A binder for this site has to cover aromatic and aliphatic side chains on a largely helical surface while accommodating the lysines, glutamates and hydroxyl groups scattered among them. The target is an ArnR1-like winged helix-turn-helix domain-containing protein from unclassified Thermoplasmata, and the binder is an antibody Fv.

Target: MIFGNKRSESEILLQILFTAEKDVKKTQLLHKSNISYTHFIKYFNFLLEKKLIEIKNENQLGTVYHITDKGKNILKDINKLLNQIN

Starting design: VH: QVQLVESGGGVVRPGRSLRLSCAASGFTFSDYDMNWVRQAPGKGLEWVAYISSDGSEKYYRDSVKGRFTISRDDSKNTLYLQMNSLRTEDTAVYYCAREGLEESPDKGYLLKTVVWGLGTTVTVSS VL: DIVMTQSPLSLSVTPGEPASISCRSSQSLQSEFVPDLVDWYLQKPGHSPQLLIYLTSKRASGVPDRFSGSGSGTEYTLKISRVEAEDVGVYYCMQDENYIWTFGQGTKLEIK

Computed backbone of the complex, before any changes:
Amino acid sequence: MIFGNKRSESEILLQILFTAEKDVKKTQLLHKSNISYTHFIKYFNFLLEKKLIEIKNENQLGTVYHITDKGKNILKDINKLLNQIN
Amino acid sequence: QVQLVESGGGVVRPGRSLRLSCAASGFTFSDYDMNWVRQAPGKGLEWVAYISSDGSEKYYRDSVKGRFTISRDDSKNTLYLQMNSLRTEDTAVYYCAREGLEESPDKGYLLKTVVWGLGTTVTVSS
Amino acid sequence: DIVMTQSPLSLSVTPGEPASISCRSSQSLQSEFVPDLVDWYLQKPGHSPQLLIYLTSKRASGVPDRFSGSGSGTEYTLKISRVEAEDVGVYYCMQDENYIWTFGQGTKLEIK
Repeated sequence: MIFGNKRSESEILLQILFTAEKDVKKTQLLHKSNISYTHFIKYFNFLLEKKLIEIKNENQLGTVYHITDKGKNILKDINKLLNQIN
Repeated sequence: QVQLVESGGGVVRPGRSLRLSCAASGFTFSDYDMNWVRQAPGKGLEWVAYISSDGSEKYYRDSVKGRFTISRDDSKNTLYLQMNSLRTEDTAVYYCAREGLEESPDKGYLLKTVVWGLGTTVTVSS
Repeated sequence: DIVMTQSPLSLSVTPGEPASISCRSSQSLQSEFVPDLVDWYLQKPGHSPQLLIYLTSKRASGVPDRFSGSGSGTEYTLKISRVEAEDVGVYYCMQDENYIWTFGQGTKLEIK
């Protein structure tokens, strides 16, 4: 059937953003998101395009990414909403 | 260089079994999800099965469910397809395929890659 | 189950002329935020398939810019602006939205 993923697009995007609060490589984001490569590509590219994550630096071991201030504000706004509902 | 080589194909009668192997080299096999895709003579591509990188998720097309088993042995860099109760409609060239990703030159997006093996032929006939 | 239906199934093109191949899905592949997971593959005679287009419209590495992809929802199109002799083969669309690869039937492209 479907590859064991019942999460919405929003849940997947937020999970990647949350993981990106630490400095991470793309493989760490992929691993923590627990989705296929092709599905990861579409979410990762979306987050870069919308400036919710960005390149922090490049080193000999690869490119390091992290959440932007815009991305952090999205997480804060969602947490405020969830707290108000609960 | 990244390479996938299938083996284990052959000619068998209906109801028999075959095990296909896909030997991987040039990359860290344990990091990648893997697929089997087949192609009957003169026909199109047909996905057969999927296994996740850690082996915890496996999916099959309905027509092979219960007869085929995908597995992997990361210590041997090898993907397997155990095919039981073979039918004439299983006659095909079988490919293994690896999805992957690369960073764009400017690192502004990810690129999809797919590496295909050379294929191994399975013929099921009376 | 999602079915991908290609048209035409066969195409004969004079070199230098454009070609267009359509692919229709039996269910909407429309995503809320992100591009649709539709790939295009070329299988040249005697070879394994090769990725041309992914995410509906992104060209794979090394694919000439005469290839372009477009579409959304249930309709997807591969266009070749000027067909060359090396473009001969069978073209497949493929969807991966449900983590199961579903290929179209294939479109054979020949040079006239």

All structures and binding changes here are computational predictions, not observations. Binder residues carry H: (heavy chain) or L: (light chain), target residues have no prefix, and numbering is sequential along each chain. Each variant is built on and compared with the working design, the best so far, which changes only when edits are kept.

## Variant 1

What does L:N98T do in CDR-L3?

Prediction: The modelled interaction is essentially unchanged. Asparagine only grazes M1 and I2, and threonine makes no lasting contact, so there seems little to lose.

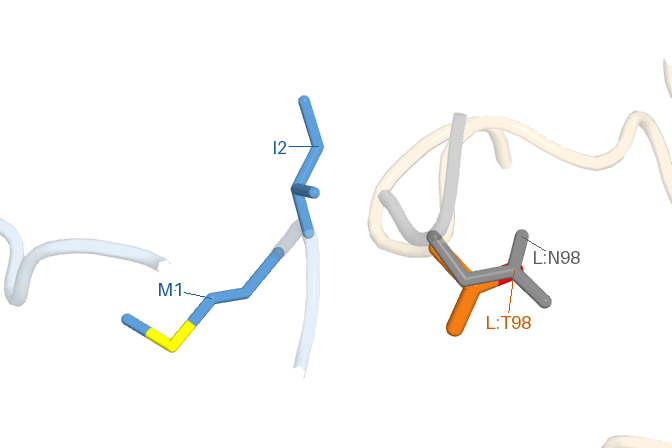
L:N98T near M1 and I2, with the old side chain gray, the new one orange and target residues blue. These views use one predicted model apiece and draw its polar contacts as dashes; the description keeps to bonds found in a majority of the models.

## Variant 2

How does L:F33N, an amide replacing a ring in CDR-L1, fare?

Prediction: It is computed to be about neutral. Packing against L13 goes, but the F46 contact and backbone hydrogen bond to E9 remain. Asparagine adds another hydrogen bond to E9, perhaps compensating, while L:S31 switches from E9 to K42.

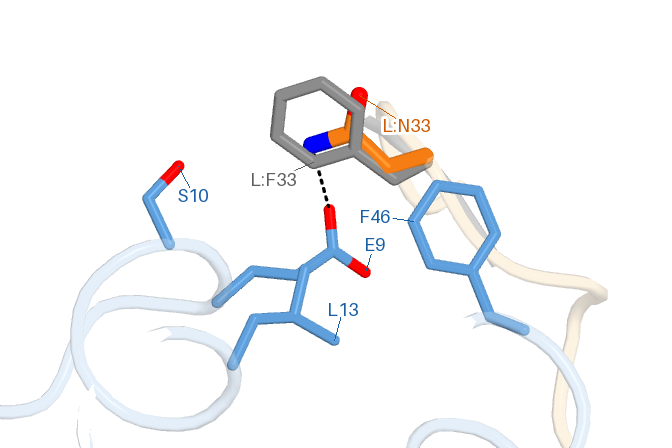
L:F33N beside E9, S10, L13 and F46.

## Variant 3

What follows from H:L101M in CDR-H3?

Prediction: The modelled interaction gets stronger, and the edit is kept. Leucine rests against K26, Y37 and I41, and methionine adds L30 and F40. Its longer, unbranched side chain probably reaches further into this mostly nonpolar patch.

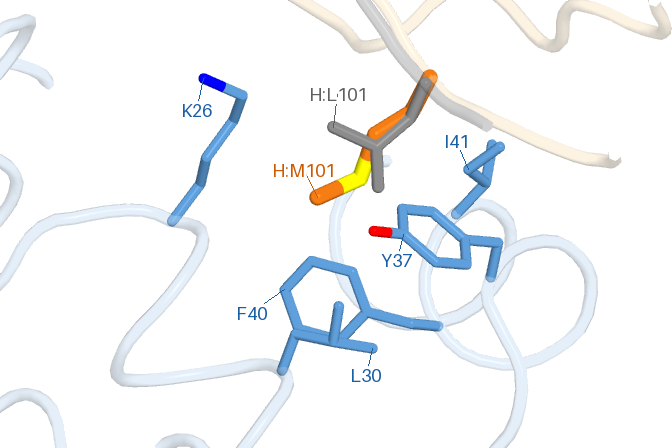
H:L101M among K26, L30, Y37, F40 and I41.

## Variant 4

What if H:M101Y puts a ring there?

Prediction: The edit is expected to hurt. Tyrosine retains K26, Y37 and I41 but misses L30 and F40, suggesting that flexible reach matters more than bulk. Nearby, H:Y109 gains L48 and H:K107 loses I55.

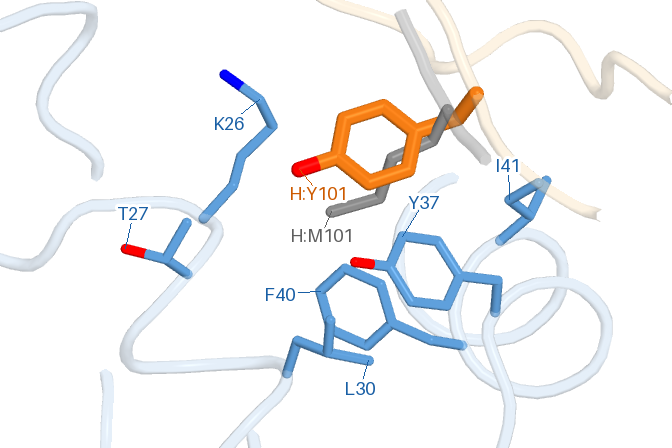
H:M101Y among K26, L30, Y37, F40 and I41.

## Variant 5

How do H:M101L and H:E102D act together in CDR-H3?

Prediction: This variant is less likely to bind, by the model. Leucine gives up L30 and F40, while neither acid at H:102 holds a target contact. Given variant 3, the return to leucine is the probable cause.

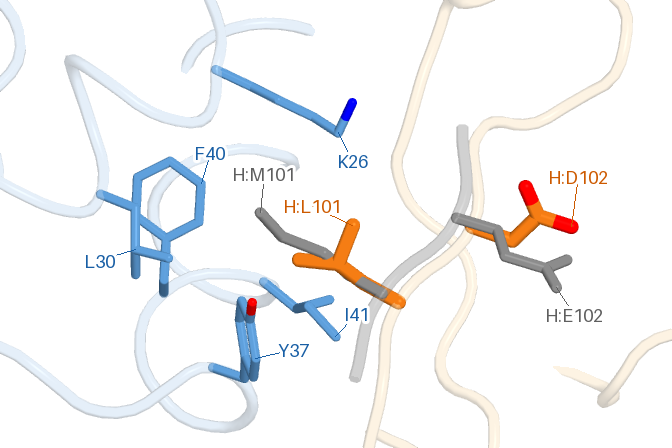
H:M101L and H:E102D with K26, L30, Y37, F40 and I41.

## Variant 6

What about H:G100E in CDR-H3 with L:Y99N in CDR-L3?

Prediction: The pair is computed to be unfavorable. Tyrosine's packing against S36 and hydrogen bond to its backbone disappear, as does the L:D96 backbone bond to H39. The new glutamate merely brushes Y37. Either edit could be responsible.

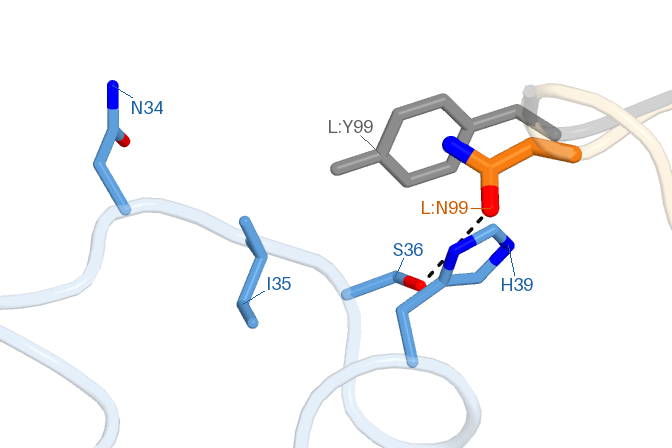
L:Y99N beside N34, I35, S36 and H39.

## Variant 7

What happens when L:L37V shortens a CDR-L1 side chain?

Prediction: The edit is expected to help and joins the working design. Both residues lie against T38, H39 and K42, so the contacts do not explain the gain. Valine may simply fit with less strain.

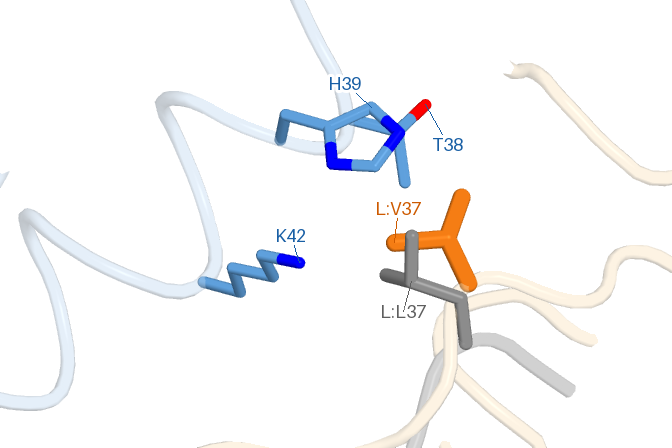
L:L37V against T38, H39 and K42.

## Variant 8

How does CDR-H3 respond to H:E99I with H:Y109F?

Prediction: The modelled interaction gets weaker. Isoleucine cannot make glutamate's hydrogen bond to T38 and only skims Y37. Either ring at H:109 just grazes N45 and L48, which points toward H:E99I without isolating it.

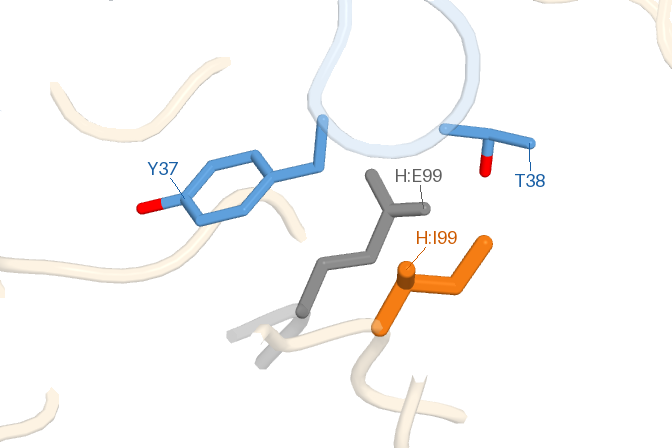
H:E99I beside Y37 and T38.

## Variant 9

What comes of H:E99W in CDR-H3 plus L:E32R in CDR-L1?

Prediction: This variant is far less likely to bind, by the model, and cannot be placed reliably on the target. Arginine might relieve the repulsion between L:E32 and E9, while tryptophan removes the carboxylate that bonds to T38 and might crowd Y37. Without a trustworthy structure, the cause stays open.

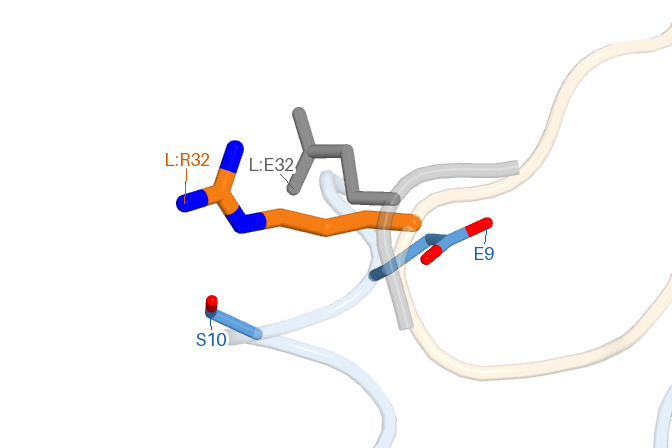
L:E32R near E9 and S10, with the variant superimposed on the earlier design's pose.

## Variant 10

What results from H:E57K in CDR-H2 and H:K107T in CDR-H3?

Prediction: The pair is computed to be favorable, and both edits are kept. H:K57 hydrogen-bonds to N34, where glutamate had no stable partner. Threonine loosens the I55 contact, while H:G108 gains a backbone bond to Y65, H:Y109 meets L48, and H:E103 trades its T63 hydrogen bond for packing. The benefit could come from the new lysine, a resettled loop, or both.

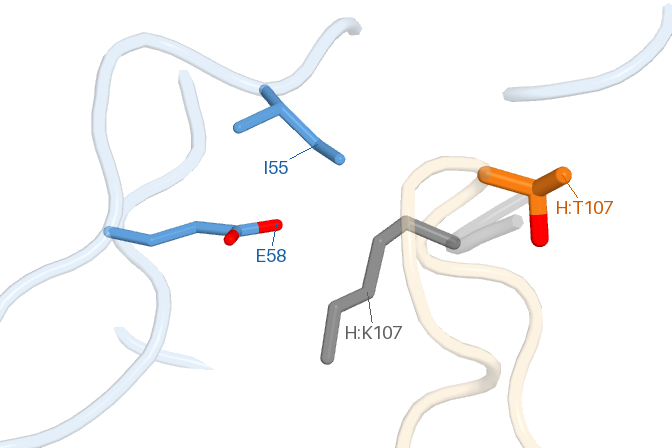
H:K107T near I55 and E58.

## Variant 11

How does the much larger side chain of L:V37W fare in CDR-L1?

Prediction: It is expected to hurt. Tryptophan keeps T38 and K42 but loses H39. H:K112 and L:L55 also stop packing against T38 as L:D96 engages it, suggesting that the ring disturbs its neighbors.

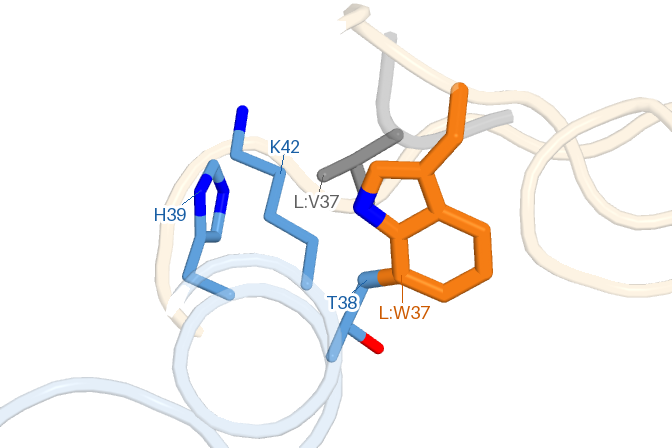
L:V37W with T38, H39 and K42.

## Variant 12

What does H:L110W do in CDR-H3?

Prediction: The modelled interaction gets much weaker. Tryptophan retains leucine's contacts with K26, F40, I41 and F44 and the backbone bond to N45, even adding packing and a hydrogen bond with Y65. H:E103 gains hydrogen bonds but stops packing against K26. These contacts hardly explain so large a drop, though crowding might.

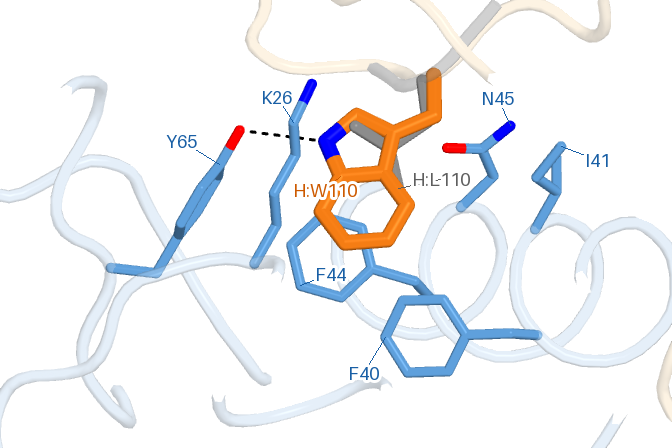
H:L110W among K26, F40, I41, F44, N45 and Y65.

## Variant 13

What changes when H:D106E lengthens a CDR-H3 acid?

Prediction: Binding is about as likely as before, by the model. Aspartate only brushes I55 and E58, and glutamate finds no regular partner, as fits a peripheral position.

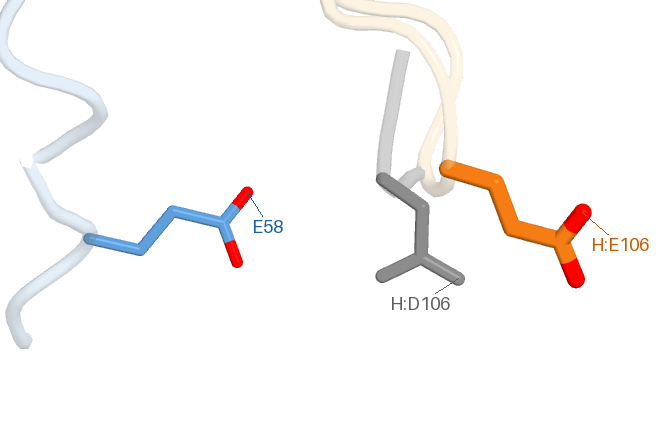
H:D106E near E58.

## Variant 14

What is the effect of L:F33L in CDR-L1?

Prediction: It is expected neither to help nor to hurt. Leucine loses packing against E9 and L13 but keeps F46 and the backbone bond to E9. As in variant 2, the ring appears dispensable.

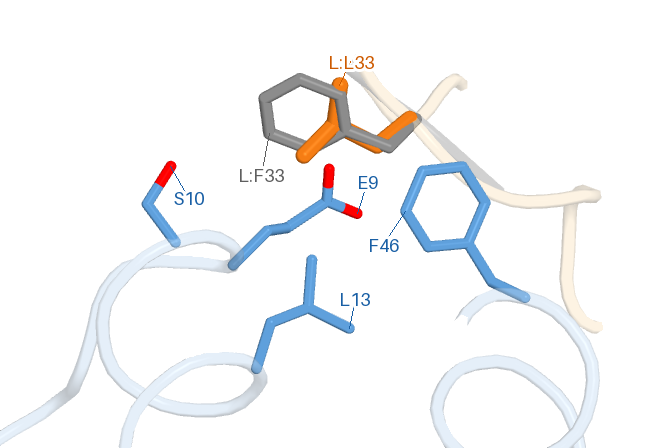
L:F33L beside E9, S10, L13 and F46.

## Variant 15

How does H:D33H in CDR-H1 compare?

Prediction: The edit is computed to be unfavorable. Both residues lean on Y37, and elsewhere H:D31 and L:N98 gain hydrogen bonds while L:F33 loses L13. The contacts offer no clear reason.

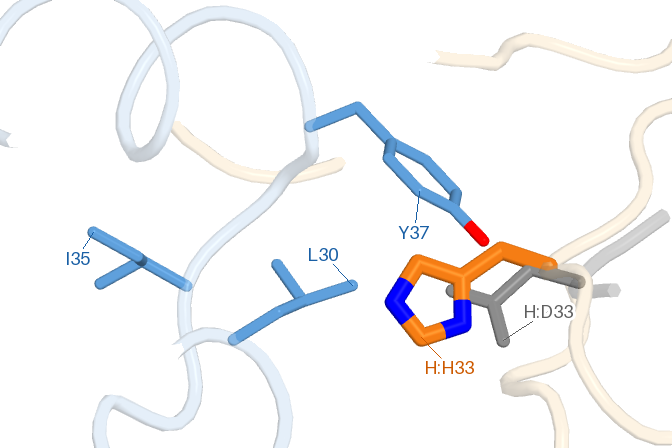
H:D33H near L30, I35 and Y37.

## Variant 16

What if L:V34D in CDR-L1 accompanies L:Y99I in CDR-L3?

Prediction: The modelled interaction stays about level. Aspartate gives up valine's packing against K42, Y43 and F46. Isoleucine keeps S36 but loses tyrosine's hydrogen bonds to the N34 and I35 backbone. New hydrogen bonds from H:D33, H:E103 and L:S31 may offset these losses.

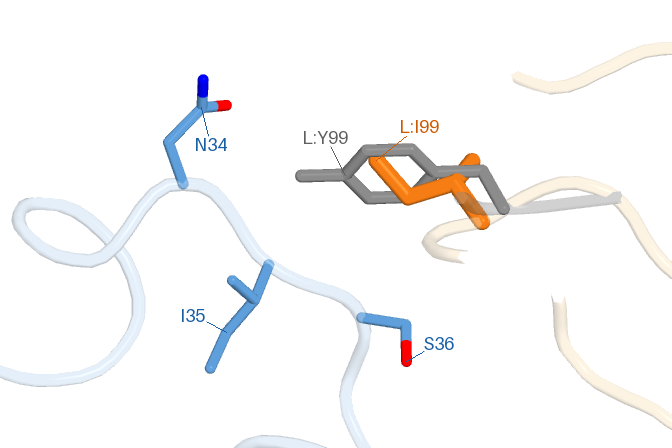
L:Y99I beside N34, I35 and S36.

## Variant 17

What follows when H:Y32F removes a CDR-H1 hydroxyl?

Prediction: The edit is computed to make little difference. Either ring makes only glancing contact with Y37, so the hydroxyl seems unneeded.

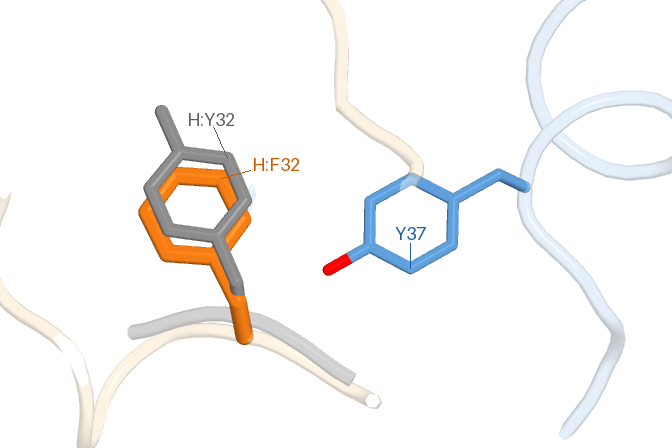
H:Y32F near Y37.

## Variant 18

How do H:L110S in CDR-H3 and L:V37S in CDR-L1 fare together?

Prediction: They are expected to hurt greatly. H:S110 hydrogen-bonds to K26 but abandons F40 and F44, while L:S37 trades packing against T38, H39 and K42 for a hydrogen bond to K42. The H:K57 bond to N34 also goes. Polar bonds apparently cannot replace the nonpolar burial, though each edit's share is unknown.

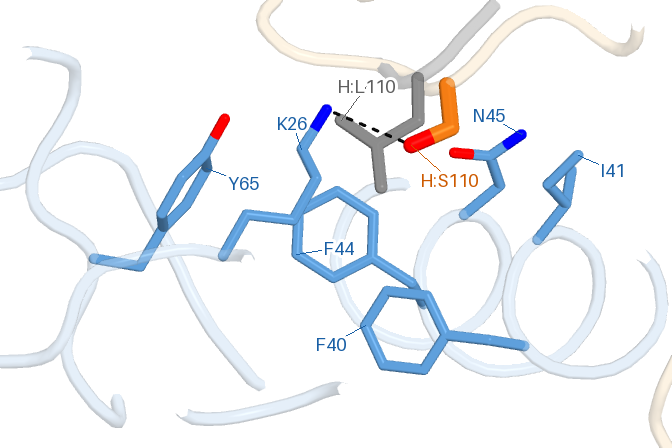
H:L110S among K26, F40, I41, F44, N45 and Y65.

## What the target favors

The best design carries H:L101M, L:L37V, H:E57K and H:K107T. By the model, it is far more likely to bind than the start, and its interface is predicted with confidence.

Final design: VH: QVQLVESGGGVVRPGRSLRLSCAASGFTFSDYDMNWVRQAPGKGLEWVAYISSDGSKKYYRDSVKGRFTISRDDSKNTLYLQMNSLRTEDTAVYYCAREGMEESPDTGYLLKTVVWGLGTTVTVSS VL: DIVMTQSPLSLSVTPGEPASISCRSSQSLQSEFVPDVVDWYLQKPGHSPQLLIYLTSKRASGVPDRFSGSGSGTEYTLKISRVEAEDVGVYYCMQDENYIWTFGQGTKLEIK

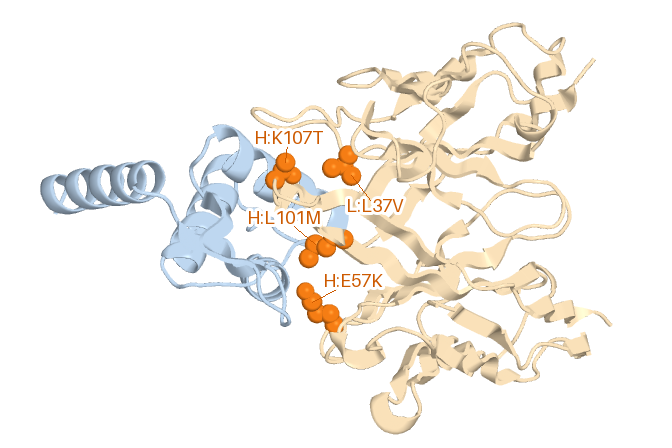
The final complex, with the target pale blue, the binder pale orange and side chains that differ from the start as orange spheres.

The predictions favor nonpolar side chains of fitting size at the core: flexible methionine at H:101 reaching L30 and F40, leucine at H:110 against F40, I41 and F44, and compact valine at L:37 against T38, H39 and K42. Around these, they favor keeping the acids H:D33 and H:E99 beside Y37, with H:E103 forming a salt bridge to K26. Lysine at H:57, bonding to N34, and threonine at H:107 are supported only as a pair.

L:33, L:98, H:32 and H:106 tolerate the replacements tried. The predictions argue against large rings at H:101, H:110 or L:37, and against shrinking the last two to serine together, even when such edits add hydrogen bonds.